The binder covers a largely helical surface of a HEPN domain-containing protein from Chloroflexota. Charged side chains run along this surface, interspersed with exposed aromatic rings. The starting design is a 65-residue minibinder.

Target sequence: MTDPETQTEKHTRLARQLLDDAKHEIAAGDLVQGSEKLWGATSQALMAYCASRGIPHSKYANRRHAAFQLAEQMGNPFIRATFGVAESCHSNFYNDWMEQEHLDGYLPDIEALVNIVLDARAEQ

Starting binder: SPEEQVEALARIYGPDPVEALEGMFDPDMPFGPNGPPTPEQREAALARHPEYRPLLEELDRRRAA

In silico complex, binder last:
């Protein structure tokens, strides 16, 4: 018998699953699904981070604050800039404006952001 | 079918696949200079991606409760 999944474990798993799906979808040319899942992976990673610290994570404002706070704490402006790219990926679900070369460039940056955030959730 | 698509999502994302959509479609999220999607844009997006419709509707119900 295994213990129930914690909120931190759930959001970590979902972040990694969404990122993996985004990679396959972008490679296959399913850009709308891929871009939305880049945003989803970023959001889930921040929820895992917040859950690990027992702070609220159910609203967009909670996750944005966490991303900006991490950027300040680590002295790493890449975090803020790349969070903005992930936000932009959400608009693509409705407006379908991103091309392959947009997402080919965004994917490695957003993967790095997700990894930074997930690493931070494990350190405390 | 939408039902088969939802089952496939559950196999990947767990028994409550609505949880994978948490943080994707938050009502407090600002939109850029284009503004929030119109009802027509939202419906067109959901028609293109029908597996999202039942999950997003359930997410909206959870938020309203």
């Amino acid at each position: 018998m295994t213990d129930p999944e914690t909120q931190t474990e759930k959001h970590t798993r979902l972040a990694r699953q969404l990122l993996d799906d985004a990679k396959h979808e972008i490679a296959a040319g399913d850009l709308v699904q891929g871009s939305e899942k880049l945003w989803g992976a970023t959001s889930q990673a921040l929820m895992a981070y917040c859950a690990s610290r027992g702070i609220p994570h159910s609203k967009y404002a909670n996750r944005r604050h966490a991303a900006f706070q991490l950027a300040e704490q680590m002295g790493n402006p890449f975090i803020r800039a790349t969070f903005g790219v992930a936000e932009s990926c959400h608009s693509n679900f409705y407006n379908d404006w991103m091309e392959q070369e947009h997402l080919d460039g965004y994917l490695p940056d957003i993967e790095a952001l997700v990894n930074i955030v997930l690493d931070a959730r494990a350190e405390q | 079918s939408p039902e088969e698509q939802v089952e496939a999502l559950a196999r990947i994302y767990g028994p409550d696949p609505v949880e994978a959509l948490e943080g994707m479609f938050d009502p407090d999220m600002p939109f850029g200079p284009n503004g929030p999607p119109t009802p027509e844009q939202r419906e067109a997006a959901l028609a293109r991606h029908p597996e999202y419709r039942p999950l997003l509707e359930e997410l909206d119900r959870r938020r309203a409760a």

At the outset, binder Tyr13 lies against target Leu14, Gln17 and Leu18, while the binder's second helix crosses target Trp39, Ser43 and Gln44. The following loop reaches target Tyr60 and His90, and the later helices meet target Phe93 and Tyr94.

All structures and effects come from comparing computed models, and none is measured. Each candidate is built on the incumbent, the best design so far, and judged against it.

## Candidate 1: F31V

In terms of predicted binding, F31V is an improvement over the starting design. Phe31, in a binder loop, has no steady contact, whereas valine packs against target Tyr94. The compact branched side chain may fit more readily beside that ring. Although binder Tyr13 and Met24 lose some packing, the swap is kept.

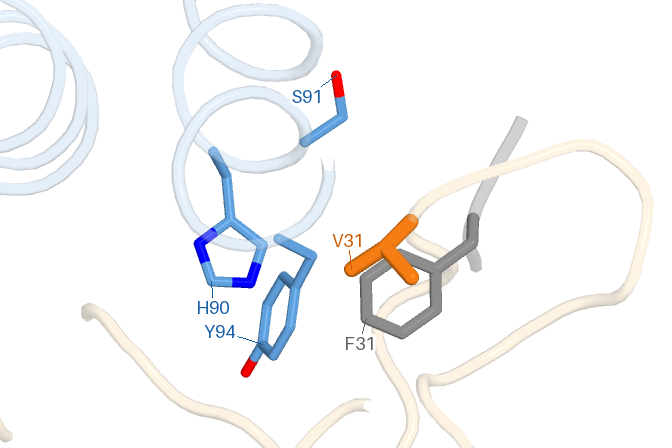
F31V near target His90, Ser91 and Tyr94, with the old side chain gray, the new one orange and target residues blue. Throughout, dashed lines are the polar contacts of just the one model drawn; some don't hold up in repeat predictions, and the text doesn't count them.

## Candidate 2: M24H

Once M24H is introduced, the modelled interaction persists essentially unaltered. Histidine, in the binder's second helix, replaces methionine's packing on target Glu36 with a hydrogen bond and also touches target Leu18. Backbone bonds to target Trp39 and His90 survive. The exchange appears even, and the incumbent stays.

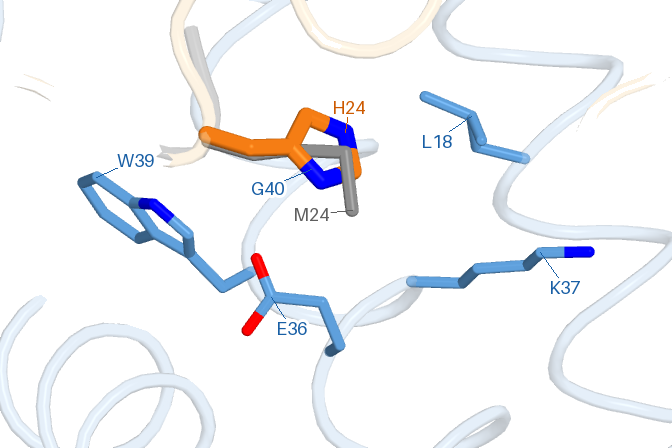
M24H among target Leu18, Glu36, Trp39 and Gly40.

## Candidate 3: E22Y+G23Y

With E22Y+G23Y in place, the binder is expected to bind far worse. In the incumbent, Glu22 forms a salt bridge with target Lys10, and the Gly23 backbone bonds to target Ser43. The candidate cannot be placed reliably, so its contacts are unknown. Two large rings may crowd this helix against the target.

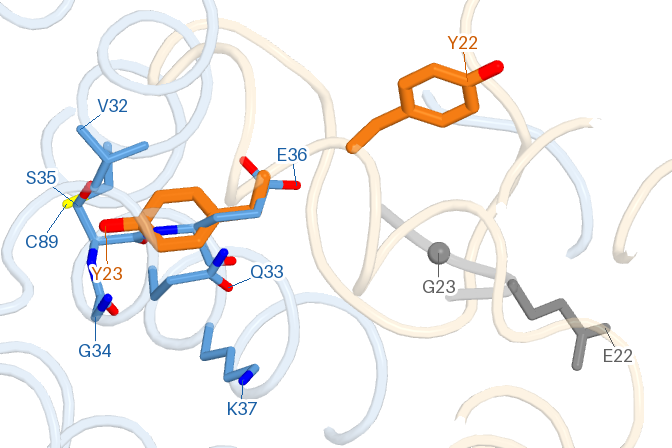
E22Y+G23Y laid onto the incumbent's pose, with target Val32, Gln33, Glu36 and Lys37.

## Candidate 4: M24A

M24A raises predicted affinity and is carried forward. Alanine gives up methionine's packing on target Glu36 and Gly40 and the backbone bond to target His90, retaining the one to Trp39. Elsewhere, the backbone of binder Ile12 gains a bond to target Lys37. These contacts do not clearly explain the gain.

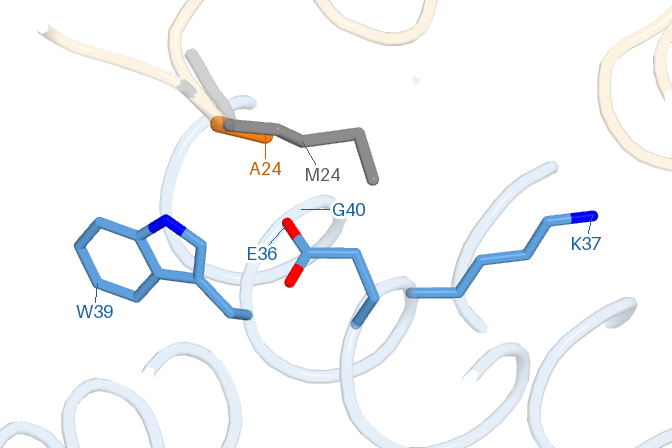
M24A beside target Glu36, Lys37, Trp39 and Gly40.

## Candidate 5: A24E

For computed binding, A24E is neither a gain nor a loss. Glutamate packs on target Trp39 and Gly40 and restores the backbone bond to His90, but brings its negative charge near target Glu36. These effects may cancel, and small size is evidently not essential here. Alanine stays.

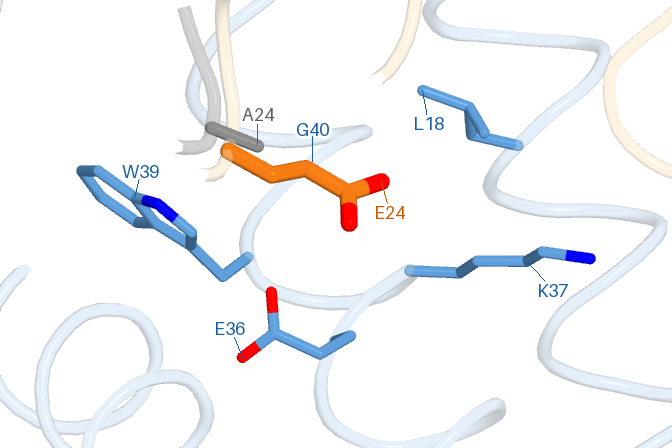
A24E near target Glu36, Trp39 and Gly40.

## Candidate 6: V31Q

After V31Q, the predicted interaction weakens. Glutamine still rests on target Tyr94 and adds a hydrogen bond to target Asn95, but binder Glu19 loses its salt bridge to target Lys10. The extra bond may not repay the exchange of a compact nonpolar side chain for a flexible polar one.

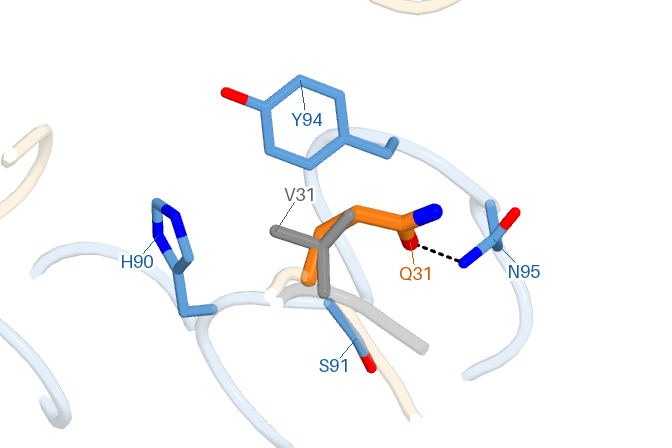
V31Q beside target Tyr94 and Asn95.

## Candidate 7: A45V+Y52T

A45V+Y52T is likely, by prediction, to bind much worse. Valine in the binder's third helix touches target Phe93 and Tyr94, as alanine does, but threonine in the fourth only grazes the Phe93 ring that tyrosine covers. Binder Arg48 also loses its salt bridge to target Asp96. Either swap could be responsible.

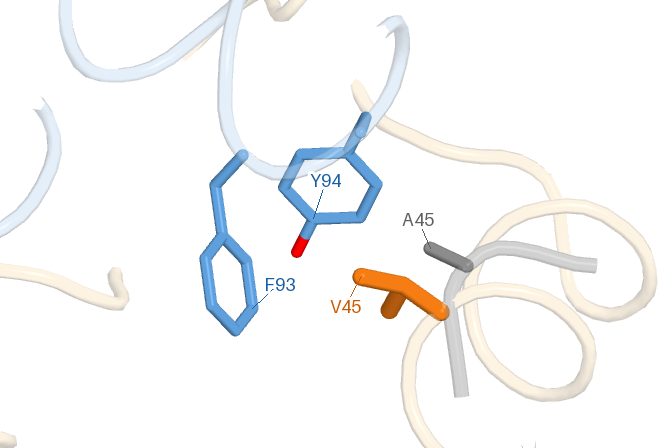
A45V against target Phe93 and Tyr94.

## Candidate 8: V31F+Y52F

For V31F+Y52F, modelled affinity falls sharply. Binder Phe31 packs on target Ser91 as well as Tyr94, and binder Phe52 adds target Gln33 and Glu36 to its Phe93 contact. The wider packing does not explain the decline. Reversing the earlier valine swap may contribute, but the lost tyrosine hydroxyl is not tested separately.

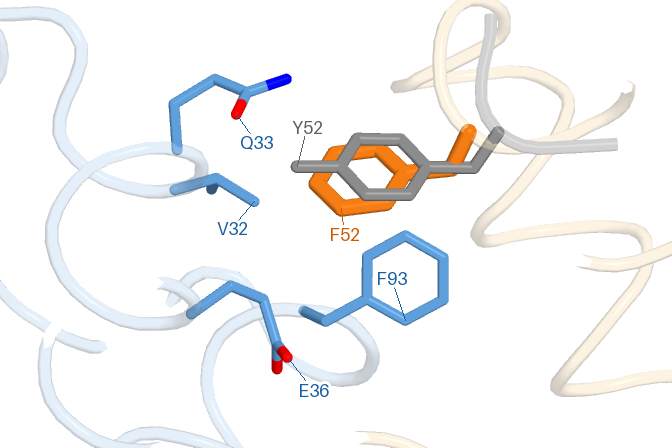
Y52F among target Val32, Gln33, Glu36 and Phe93.

## Candidate 9: Y13W

In predicted binding, Y13W is about level with the incumbent. Tryptophan in this binder loop preserves tyrosine's packing on target Leu18 and Lys37 and reaches Glu36, while the backbone bond to target Gln17 disappears. The larger ring seems to offer no net benefit and is not kept.

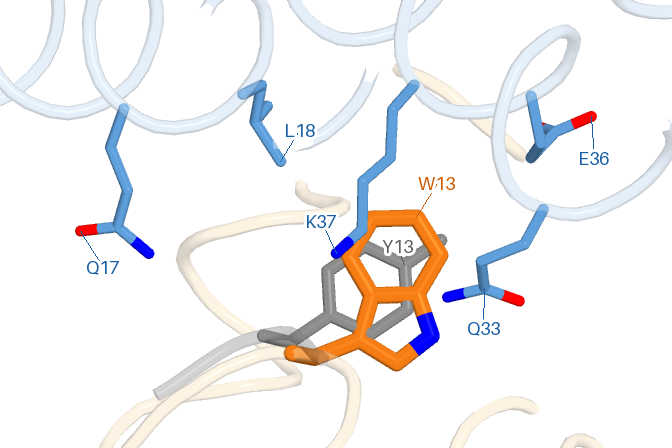
Y13W near target Gln17, Leu18, Glu36 and Lys37.

## Candidate 10: I12R

With I12R introduced, the computed interaction holds steady. Arginine retains this loop position's contacts with target Gln33 and Lys37 and adds salt bridges to target Glu25 and Asp30. Binder Arg48 and His49 meanwhile release target Asp96, possibly offsetting the new charge pairs. Isoleucine remains.

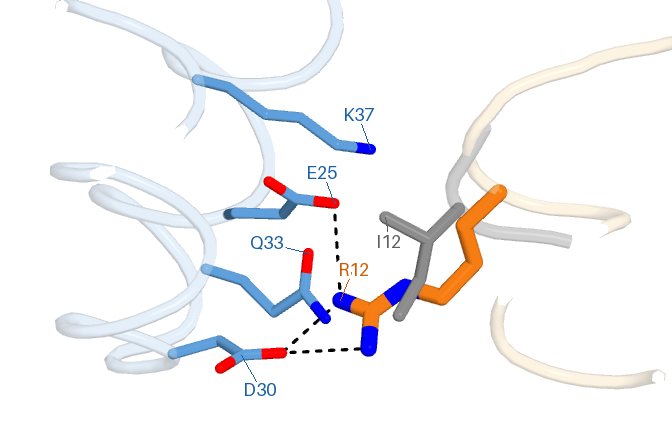
I12R near target Glu25, Asp30, Gln33 and Lys37.

## Candidate 11: P37F

Carrying P37F, the binder is expected to bind far worse. Both proline and phenylalanine pack on target Tyr94, so the contacts leave the drop unexplained. Proline restricts backbone movement and may hold this binder loop in a useful shape.

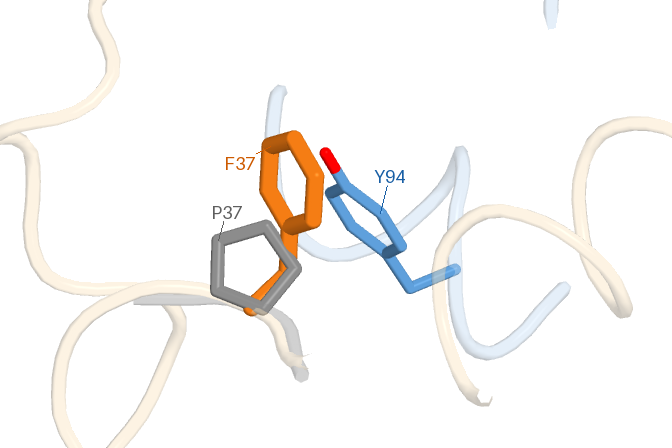
P37F beside target Tyr94.

## Candidate 12: V31S+H49W

V31S+H49W lowers predicted affinity. Serine still touches target Tyr94. Tryptophan, just past the binder's third helix, keeps histidine's packing on target Val32 and Phe93 and adds Gln33, but loses the hydrogen bond to Asp96. Binder Arg48 also leaves that aspartate. These polar losses may matter, though neither swap is isolated.

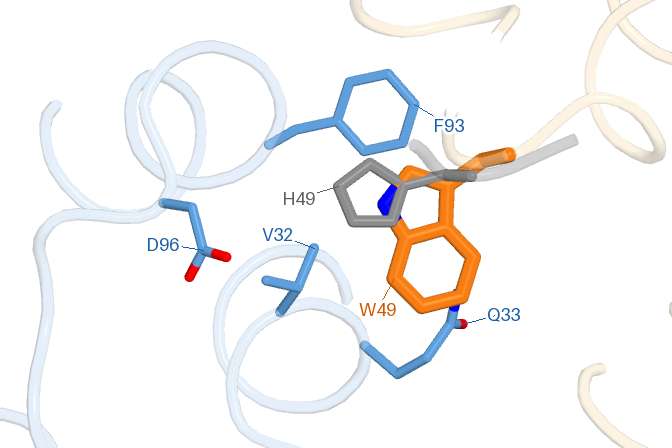
H49W among target Val32, Gln33, Phe93 and Asp96.

## Candidate 13: Y13E+G23P

In terms of modelled binding, Y13E+G23P improves on the incumbent and replaces it. Glutamate abandons tyrosine's packing on target Leu18 and Lys37, only brushing Arg13 and Gln17. Proline loses glycine's backbone bond to target Ser43, keeps the one to Arg63 and packs on Met47. Binder Arg11 gains a salt bridge to target Glu25. Proline may stiffen the backbone while supplying nonpolar surface, but the credit belongs to the pair.

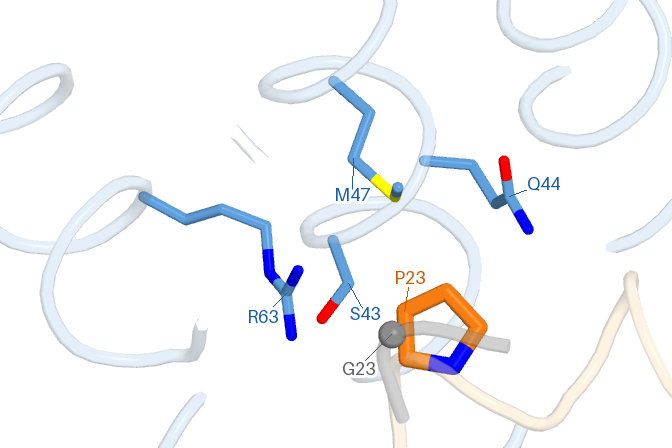
G23P near target Ser43, Gln44, Met47 and Arg63.

## Candidate 14: R48M

Once R48M is made, the predicted interaction weakens greatly. Arginine in the binder's third helix forms a salt bridge with target Asp96 and bonds to the backbone of target Tyr94. Uncharged methionine does neither and only skims target Phe93. The binder shifts and loses distant contacts, suggesting that arginine anchors it.

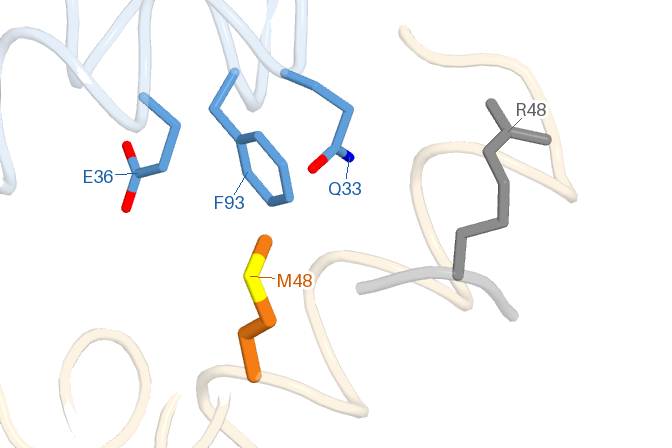
R48M with the old binder laid onto the new pose, near target Gln33, Glu36 and Phe93.

## Candidate 15: P30Y

The expectation for P30Y is much poorer binding. Binder Pro30 packs on target Tyr60, whereas tyrosine finds no stable partner, and binder Arg11 loses its bridge to target Glu25. Proline probably provides both a fitting surface and a constrained loop.

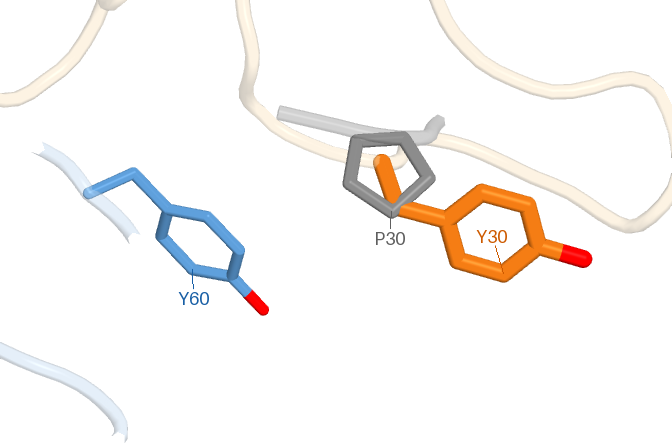
P30Y beside target Tyr60.

## Candidate 16: P23A+R48V

With P23A+R48V, computed affinity drops steeply. Alanine preserves proline's contacts with target Met47 and Arg63. Valine makes only marginal contact with target Asp96 and cannot supply arginine's polar bonds. Given the R48M result, losing arginine is the likelier cause, though alanine may contribute.

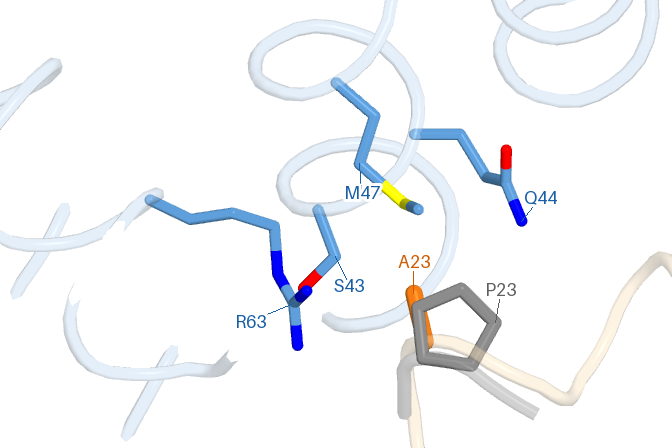
P23A near target Ser43, Gln44, Met47 and Arg63.

## Candidate 17: L9Y

For predicted binding, L9Y is neither a step forward nor a step back. In the binder's first helix, a backbone bond to target Lys37 gives way to tyrosine packing on that lysine. Binder Glu51 gains a bond to target Gln33, while binder Arg11 leaves target Glu25. The changes seem to balance, and leucine stays.

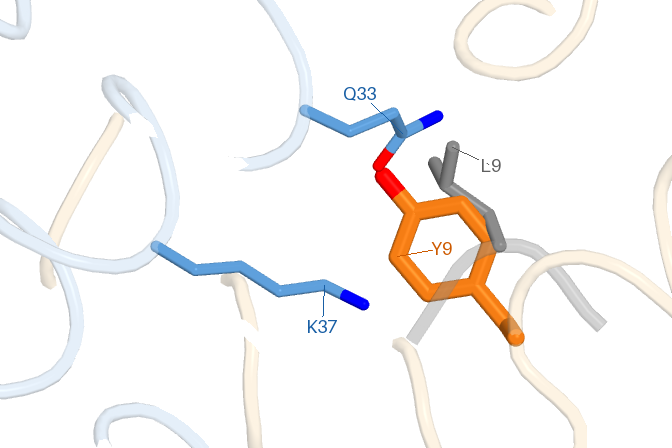
L9Y beside target Gln33 and Lys37.

## Candidate 18: A45L

After A45L, the modelled interaction becomes far weaker. Leucine touches target Phe93 and Tyr94, as alanine does, but binder His49 loses its contacts with target Phe93 and Asp96, and binder Arg48 stops packing on Asp96. Extra bulk may push these neighbors away, consistent with the earlier candidate containing A45V.

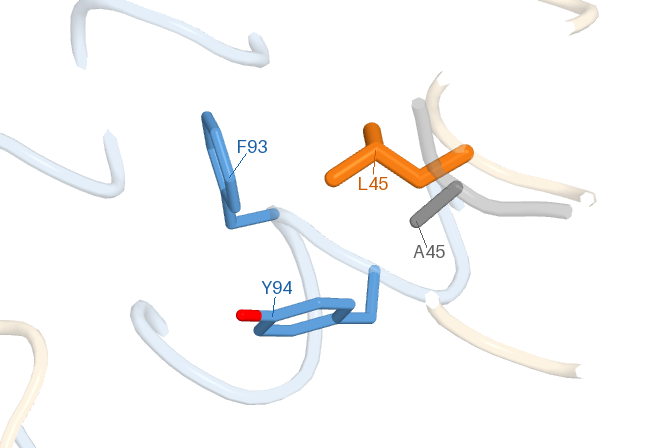
A45L against target Phe93 and Tyr94.

## Candidate 19: R11A+I12A

With R11A+I12A in place, the binder is expected to bind about as well as the incumbent, which stays. The loop loses Arg11's salt bridges to target Glu25 and Asp30 and Ile12's packing on target Gln17 and Leu18. Neither alanine holds a contact. These side chains appear dispensable, perhaps partly because arginine also sits near the like charge of target Lys37.

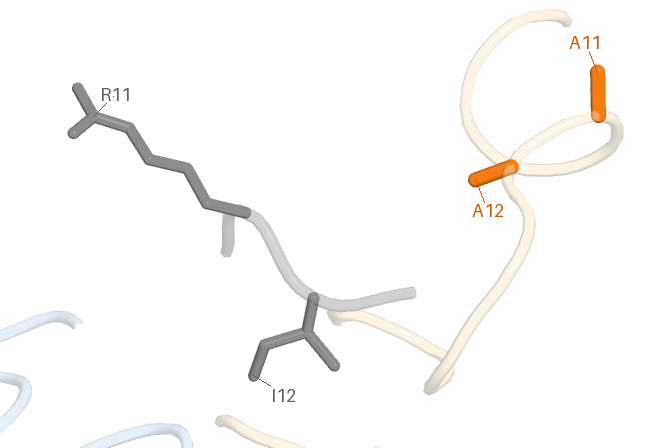
R11A+I12A with the old binder laid onto the new pose and no target residue close enough to draw.

## The resulting design

The best design is candidate 13, which carries Y13E+G23P+M24A+F31V. Its interface is modelled with confidence, and its predicted binding is far better than that of the start.

Final binder: SPEEQVEALARIEGPDPVEALEPAFDPDMPVGPNGPPTPEQREAALARHPEYRPLLEELDRRRAA

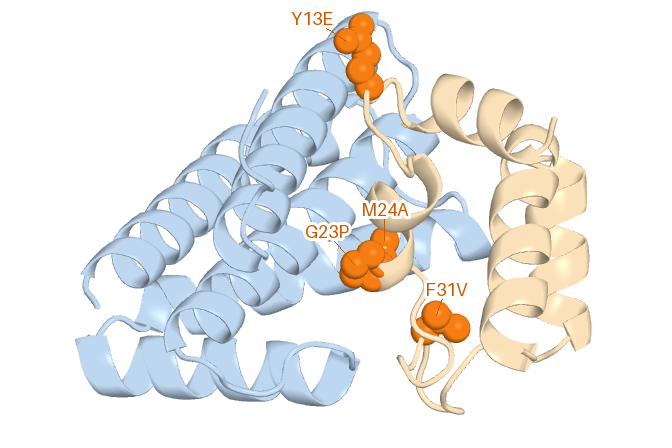
The final complex, with the target pale blue, the binder pale orange and side chains that differ from the start as orange spheres.

The predictions favor a close fit around target Phe93, Tyr94 and Asp96. On the binder, that means small Ala45, compact nonpolar Val31 and positively charged Arg48. His49 and Tyr52 are worth retaining, though each is changed only in paired swaps. Binder Pro30 and Pro37 are strongly preferred to the aromatic replacements tried against target Tyr60 and Tyr94.

In the binder's second helix, the models favor Pro23 against target Met47, tested together with Glu13, and accept alanine or glutamate at position 24, whose backbone bonds to target Trp39. Binder Phe25, Asp26 and Met29 add packing and a salt bridge to target Arg63, but their importance is untested. Binder positions 9 and 11 to 13 appear tolerant. The changes to avoid are paired large rings at binder positions 22 and 23, bulk at 45, aromatics in place of the loop prolines at 30 and 37, and loss of the arginine facing target Asp96.